The target is TnpW, a transposon-encoded protein from bacteria, and the sequence used here may be one domain of it. The site is largely helical, mixing charged side chains with exposed hydrophobic ones. The binder is an antibody Fv, numbered sequentially along each chain. All structures and outcomes described here are a model's predictions, plausible but untested by experiment.

Target sequence: MHEEKVTLKLDRYECGIIFHSLKDKRNQLLETNQDTELVEDVLMKVIEGMEQLPEKERKGRWHREER

Starting design: VH: EVQLVESGGGLVQPGGSLRLSCAASGFTFSYSAMNWVRQAPGKGLEWVGEINKRSDDYTTHYAESVKGRFTISRDDSKNSLYLQMNSLKTEDTAVYYCARGFKFNGRTAGGQGGGPPWGQGTTVTVSS VL: DIVMTQTPLSLSVTPGQPASISCKSSQSLKPKMGFNFLNWVLQKPGQSPQRLIYEVSNRDSGVPDRFSGSGSGTDFTLKISRVEAEDVGVYYCMQARKGSTFGQGTKLEIK

This is the structural model for those sequences.
Amino acid sequence: MHEEKVTLKLDRYECGIIFHSLKDKRNQLLETNQDTELVEDVLMKVIEGMEQLPEKERKGRWHREER
Amino acid sequence: EVQLVESGGGLVQPGGSLRLSCAASGFTFSYSAMNWVRQAPGKGLEWVGEINKRSDDYTTHYAESVKGRFTISRDDSKNSLYLQMNSLKTEDTAVYYCARGFKFNGRTAGGQGGGPPWGQGTTVTVSS
Amino acid sequence: DIVMTQTPLSLSVTPGQPASISCKSSQSLKPKMGFNFLNWVLQKPGQSPQRLIYEVSNRDSGVPDRFSGSGSGTDFTLKISRVEAEDVGVYYCMQARKGSTFGQGTKLEIK
């Protein structure tokens, strides 16, 4: 029943790169009336993963995600 | 054309069981999370639960009001969604709808306004 | 669970006049990075529900531009700039961030 899966260890910055790339692809699909469901699925995994990251004690470190 | 058709509703006594089905077509069912939503007579919409897709290990989540009594399952080979309802109460009387995932944008060129369609619903009546 | 609260619960509007419906969530519907998971759904008399707006402000295909949504986080608004007779029905906000939850509904009627 379970599919083979790949586990990745990504930091907040790497997750941000993936998020913005998939967000751009999703917008492209929306503009052309194409199905977005698979891209949205991967986006949700990244969003939920980033929600589980702890905040850094020092303010400067997690400011990188704002880019 | 996207279609969702619910079936299996009927009259059942309190404490009884009933299984609802939803037949899906017009989209890749295995890529979609699916939901059950119900509406009691004269009342508003109430989310019943969701089942995620195979890549999310078919995880399920339920409204507190049905937890422990209802079970959502799916069969991707039959494009079918199911709701097993046990220990039914009169409060479970409602029209039951199936719907695609609510995070899904539904931006396919469907020709119909209002986004991806819900089914027409199937009526469950729980009474003595 | 995230509670969704709509105001008003009933709205009677003269045709051509604006209408506004407020929706508040008990928790933010926007993750740290992502979208506000707030939809608006309309159920016209005798019909199945239909989504009007997804992600706060995006109209679904075929939804007239007199409908607009706004807000972020916990406070959201649906506006109809000029109500028409076909707009009657019950409007629900709903969150899709953690499971789903519908507001109580706002019944829109024509005076």

Each candidate is made from, and compared with, the best design so far, called the baseline.

## Candidate 1: Two small residues

Heavy-chain A109→L and light-chain G34→A together lower predicted affinity. In the baseline, the alanine grazes target N33, and the glycine lightly touches target F19 and I47. Larger side chains may crowd these spots, but the model cannot place the candidate reliably, and neither change can be singled out. Both are dropped.

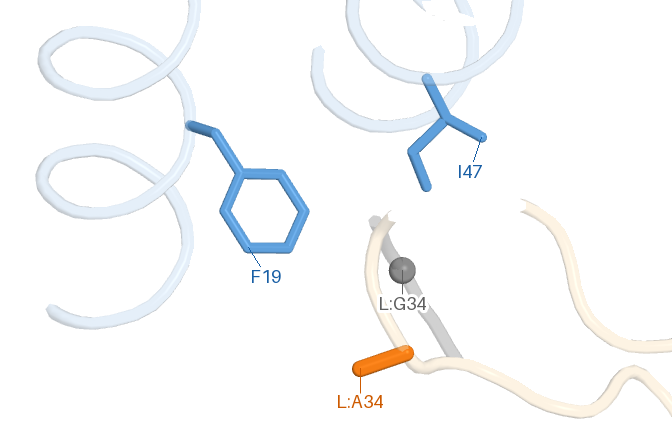
Light-chain G34→A beside target F19 and I47, with the old side chain in gray, the new in orange and target residues in blue. The close-ups each come from a single predicted structure, whose polar contacts are dashed; the description keeps to bonds found in a majority of the models.

## Candidate 2: Shorter side chains

With heavy-chain T108→G and light-chain M33→A, predicted affinity hardly moves. The threonine only brushes target N33 and D35, as the glycine does target D35 and E37. The alanine loses methionine's contact with target G16 but still rests against target F19 and M50, which may be enough. The baseline stays.

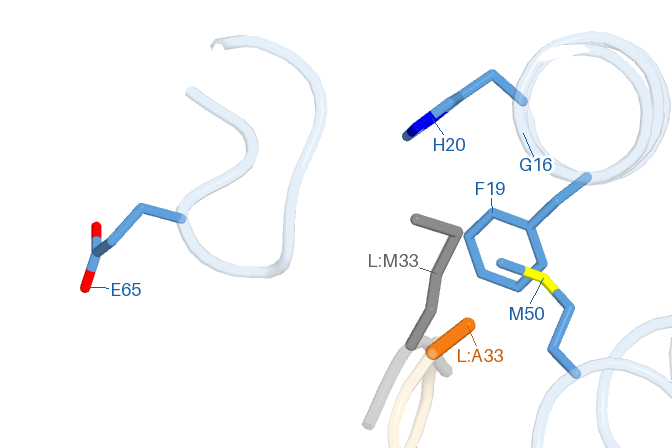
Light-chain M33→A among target G16, F19 and M50.

## Candidate 3: A hydroxyl and a charge reversal

Light-chain F35→Y and E55→R make the design far less likely to bind, by the model, and are discarded. The phenylalanine lies against target K23, L43 and I47, while the glutamate forms a salt bridge with target R26, close to target E40. No dependable structure emerges for the candidate. Arginine plausibly repels target R26, and tyrosine's hydroxyl may be costly to bury.

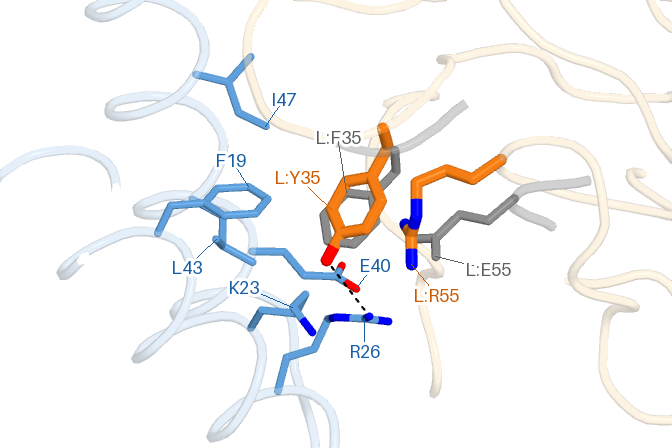
Light-chain F35→Y and E55→R with target K23, R26, E40, L43 and I47.

## Candidate 4: Removing a hydroxyl

Heavy-chain Y31→F is about level with the baseline by the score and is not kept. Either ring covers target L38, suggesting that the hydroxyl contributes little. Elsewhere, heavy-chain N105 gains contact with target L30, without evident benefit.

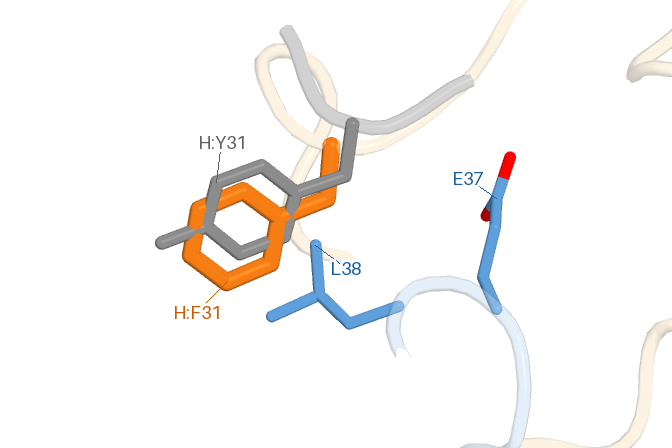
Heavy-chain Y31→F next to target E37 and L38.

## Candidate 5: Tyrosine and serine

Predicted affinity falls when heavy-chain F104→Y accompanies light-chain E55→S, so the baseline stands. The original phenylalanine only skims target E40, whereas the glutamate pairs with target R26. Serine cannot supply that salt bridge, a possible cause of the decline, although the candidate's placement is uncertain and the tyrosine may share responsibility.

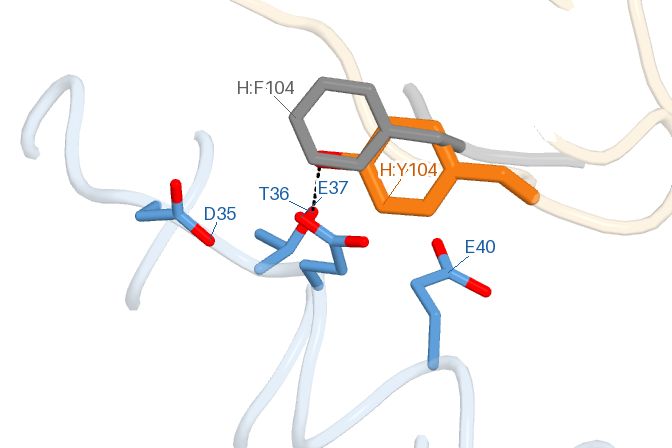
Heavy-chain F104→Y near target D35, T36, E37 and E40.

## Candidate 6: Alanine in CDR-H3

Heavy-chain N105→A raises predicted affinity. Asparagine hydrogen-bonds to target E40 through both side chain and backbone, and alanine keeps only the backbone bond. Its neighbours gain, however: heavy-chain F104 meets target I47, the heavy-chain G106 backbone bonds to target E40, and heavy-chain R107 pairs backbone to backbone with target T36. Light-chain F35 loses contact with target L43.

The smaller residue probably lets the loop settle more closely, outweighing the lost hydrogen bond. This candidate becomes the baseline.

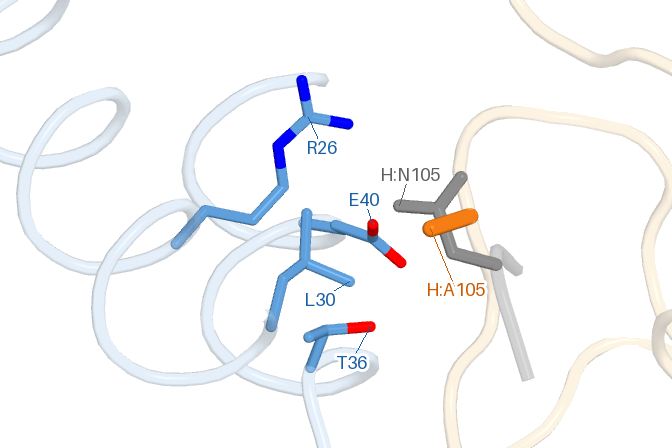
Heavy-chain N105→A with target R26, L30, T36 and E40.

## Candidate 7: Two lysines replaced

Heavy-chain K103→N with light-chain K32→R leaves the design about as likely to bind, by the model. Asparagine touches target M44 as lysine does. The arginine retains contacts with target E51 and L53, adding a hydrogen bond to the target M50 backbone and a salt bridge to target E55. The additions bring no net gain, perhaps because water competes for these polar groups. Neither change is retained.

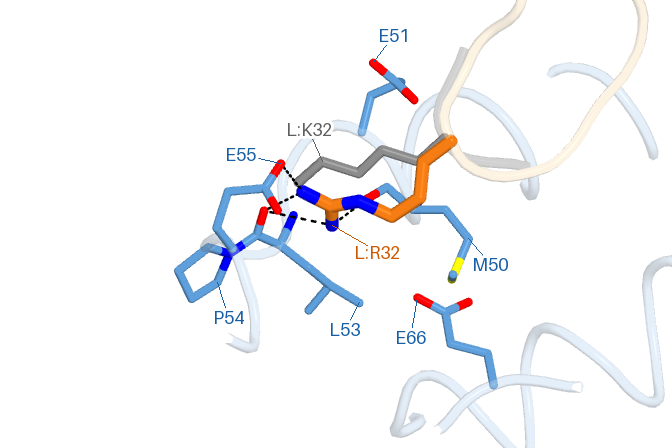
Light-chain K32→R beside target M50, E51, L53 and E55.

## Candidate 8: Histidine and lysine

The pairing of heavy-chain Y31→H and light-chain E55→K is far inferior by the score and is set aside. It replaces both the ring on target L38 and the acid paired with target R26, and yields no trustworthy binding geometry. As in candidate 3, a positive charge at light-chain position 55 accompanies a large loss. This points to repulsion from target R26, although histidine's share is unknown.

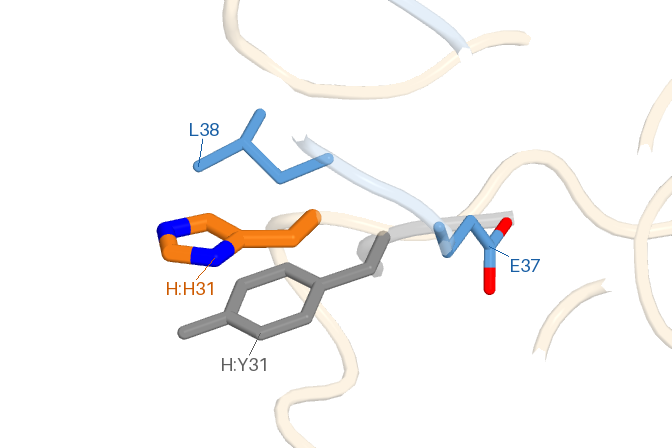
Heavy-chain Y31→H next to target E37 and L38.

## Candidate 9: One ring added, one removed

Heavy-chain D56→F and light-chain F35→Q make binding more likely, by the model. The aspartate sits near the like charge of target D41, whereas its replacement nestles against target D41, M44 and K45. The glutamine gives up the old ring's contacts with target F19, K23 and R26, and contacts elsewhere with target K5, L30 and E51 are lost.

Exchanging repulsion for packing at heavy-chain position 56 plausibly outweighs these losses, though the changes are not tested separately. Both enter the baseline.

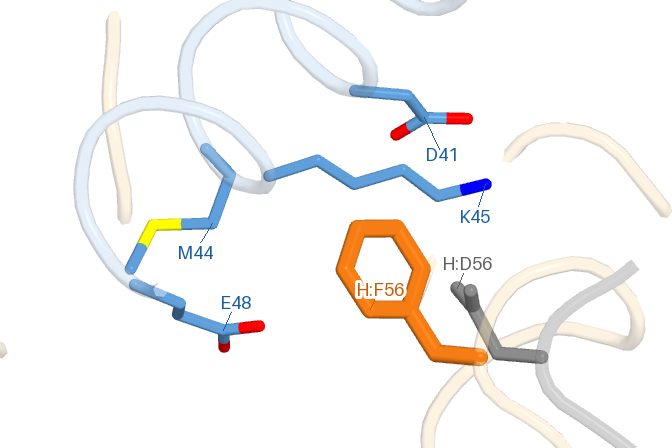
Heavy-chain D56→F among target D41, M44, K45 and E48.

## Candidate 10: Changes in CDR-H3 and CDR-L1

Combining heavy-chain F102→R and K103→V with light-chain K32→R and M33→F sends predicted affinity sharply down. In the baseline, heavy-chain F102 has no stable target contact, and heavy-chain K103 rests on target M44. The light-chain lysine engages target M50, E51 and L53, and the methionine meets target G16, F19 and M50. Without a reliable structure for the candidate, the contacts cannot explain the loss. All four changes are dropped.

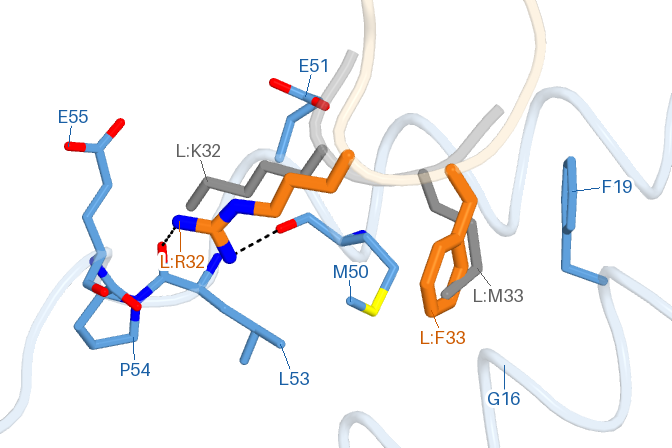
Light-chain K32→R and M33→F with target G16, F19, M50, E51 and L53.

## Candidate 11: An acid in CDR-H3

After heavy-chain G106→E, predicted affinity is essentially unchanged. The backbone bond to target E40 survives, but the new carboxylate lies near the acidic target E37 and E40. Gains elsewhere may offset that repulsion: heavy-chain S55, R107 and A109 pick up contacts with target D41, L30 and Q34, respectively. The baseline keeps its glycine.

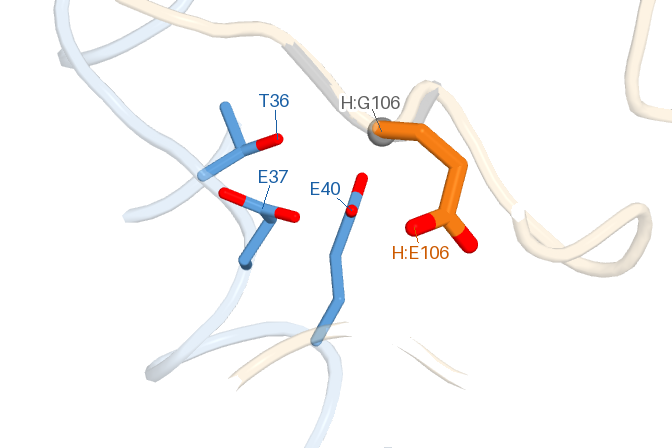
Heavy-chain G106→E near target T36, E37 and E40.

## Candidate 12: Moving a positive charge

Heavy-chain N52→R with K53→S is superior by the score. Where asparagine has no lasting contact, arginine forms a salt bridge with target E48. Serine replaces lysine's packing and salt bridge at target D41 with a hydrogen bond. Heavy-chain S55 also gains hydrogen bonds to target K5 and D41, and heavy-chain R107 one to the target L30 backbone.

The pair appears to let CDR-H2 engage two acids about two helical turns apart. Both changes are carried forward.

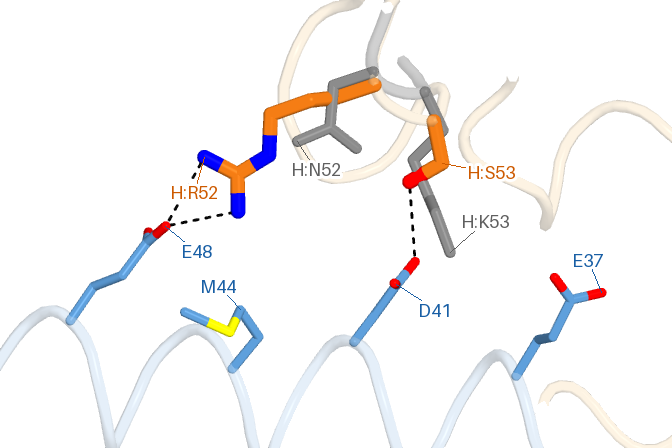
Heavy-chain N52→R and K53→S with target E37, D41, M44 and E48.

## Candidate 13: Tyrosine and methionine in CDR-H2

With heavy-chain R52→Y and S53→M, predicted affinity falls steeply. The salt bridge to target E48 and the hydrogen bond to target D41 disappear, and the antibody docks differently, with methionine on target I47 and tyrosine lacking a steady partner. The polar pair, which remains in the baseline, probably helps set the antibody's position along the helix.

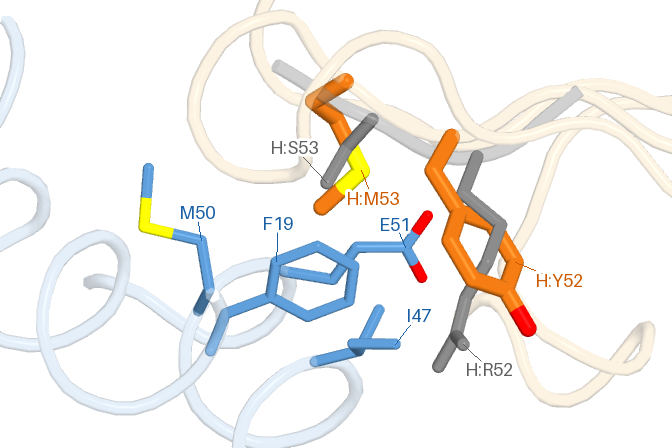
Heavy-chain R52→Y and S53→M with target F19, I47, M50 and E51, the old binder overlaid on the new pose.

## Candidate 14: The first loop of each chain

Heavy-chain Y31→F plus light-chain Q35→E roughly ties with the baseline by the score. The ring again covers target L38 with or without its hydroxyl, and neither glutamine nor glutamate holds a contact with the target. The baseline is unchanged.

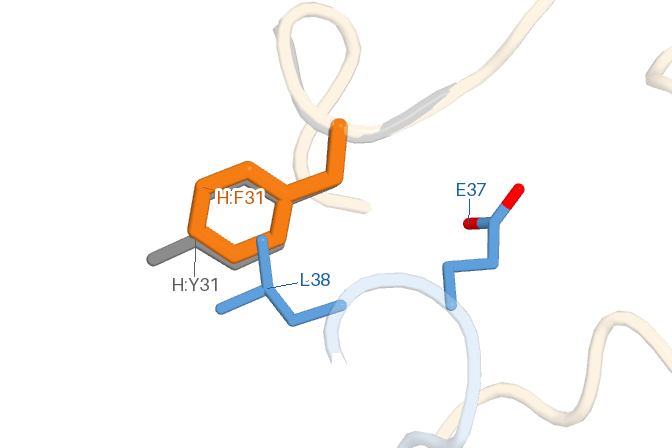
Heavy-chain Y31→F beside target E37 and L38.

## Candidate 15: Arginines and hydrophobic residues

Heavy-chain G106→R joins light-chain K32→R, Q35→F and N36→I, and predicted affinity rises. The heavy-chain arginine keeps the backbone bond to target E40 while lying against target E37 and forming a salt bridge with it. The restored phenylalanine covers target F19, K23, L43 and I47. The light-chain arginine trades lysine's contacts with target E51, L53 and E55 for a salt bridge to target E51, and the isoleucine, like the asparagine before it, has no steady target partner.

Charge pairing and hydrophobic burial are plausible contributors, but neighbouring contacts also shift, and no change is isolated. All four pass into the baseline.

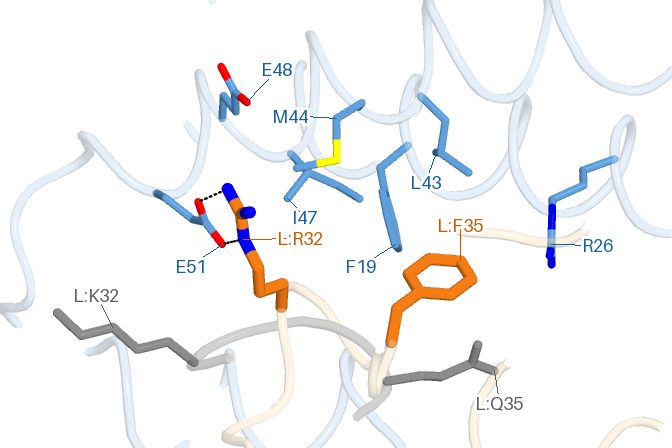
Light-chain K32→R and Q35→F with target F19, L43, I47 and E51, the old binder overlaid on the new pose.

## Candidate 16: Lysine in CDR-H3

Heavy-chain A105→K makes the design less likely to bind, by the model. Lysine leans on target L30 and loses the backbone bond to target E40, forming no salt bridge in return. Despite some gains elsewhere, heavy-chain F104 leaves target I47, and heavy-chain R107 loses its bond to the target L30 backbone. Together with candidate 6, this suggests that the loop seats best with a small residue here. Alanine stays.

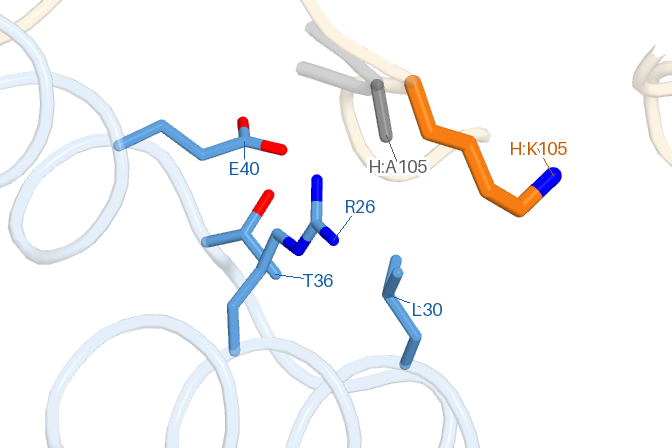
Heavy-chain A105→K with target R26, L30, T36 and E40.

## Candidate 17: Like for like

Predicted affinity holds about steady with heavy-chain R52→K and light-chain M33→F. Lysine preserves the salt bridge to target E48. Phenylalanine keeps methionine's contacts with target F19, I47 and M50 and adds target E51, while heavy-chain F104 loses target I47. Both positions seem to tolerate similar chemistry in a different shape, but neither change is adopted.

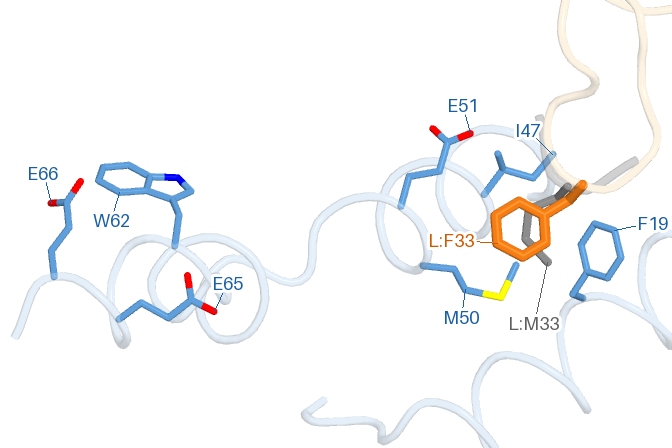
Light-chain M33→F among target F19, I47, M50 and E51.

## Candidate 18: Changes in three loops

A candidate carrying heavy-chain S53→K, F56→S and R106→N with light-chain R32→K is inferior by the score. The heavy-chain lysine regains its salt bridge to target D41, and the light-chain lysine maintains the one to target E51. However, serine merely grazes target K45 where phenylalanine covers target M44, K45 and E48, and asparagine loses the pairing with target E37. These losses probably dominate, in unknown proportions, and the baseline stands.

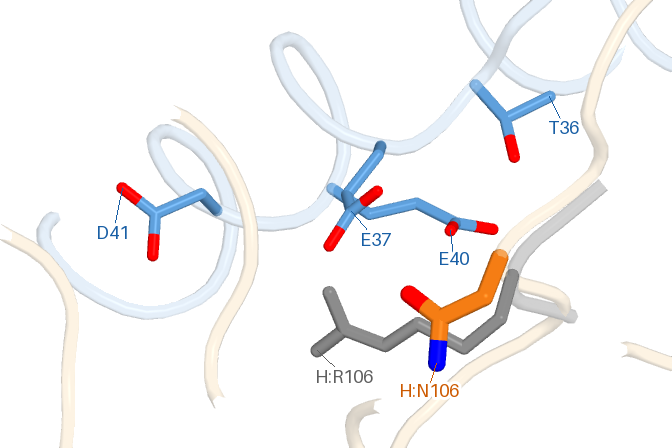
Heavy-chain R106→N near target T36, E37, E40 and D41.

## The resulting interface

Candidate 15 is the best design overall, far superior to the start by the score. It carries heavy-chain N52→R, K53→S, D56→F, N105→A and G106→R, with light-chain K32→R and N36→I. Of these, only heavy-chain N105→A is tested alone.

Final design: VH: EVQLVESGGGLVQPGGSLRLSCAASGFTFSYSAMNWVRQAPGKGLEWVGEIRSRSFDYTTHYAESVKGRFTISRDDSKNSLYLQMNSLKTEDTAVYYCARGFKFARRTAGGQGGGPPWGQGTTVTVSS VL: DIVMTQTPLSLSVTPGQPASISCKSSQSLKPRMGFIFLNWVLQKPGQSPQRLIYEVSNRDSGVPDRFSGSGSGTDFTLKISRVEAEDVGVYYCMQARKGSTFGQGTKLEIK

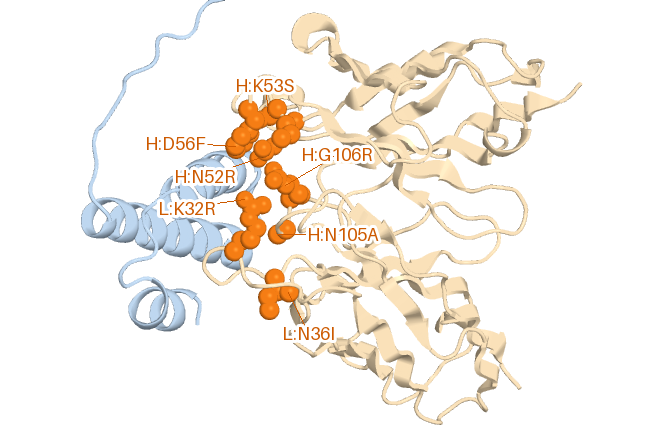
The whole final complex, with the target in pale blue, the binder in pale orange and side chains that differ from the start as orange spheres.

The predictions favor a binder that follows the row of acids along the target helix. Heavy-chain R100 and R106 pair with target E37, heavy-chain S53 and S55 hydrogen-bond to target D41, and arginine or lysine serves at heavy-chain position 52 for target E48 and at light-chain position 32 for target E51. Target E40 is held by the CDR-H3 backbone, which appears to need a small residue at heavy-chain position 105, while heavy-chain R107 grips the adjoining target loop. Opposite target R26, the favored residue is an acid, light-chain E55.

The predictions also favor covering the hydrophobic surface between these charges. Aromatic rings at heavy-chain positions 31, 56 and 104 together cover target L38, L43, M44 and I47. Light-chain M33 and F35 meet the patch around target F19, though both positions allow some variety.

The main things to avoid, bearing in mind that most come from combined changes, are a positive charge at light-chain position 55, a larger side chain at heavy-chain position 105, an acid or small polar residue at heavy-chain position 56, and bulky uncharged residues at heavy-chain positions 52 and 53.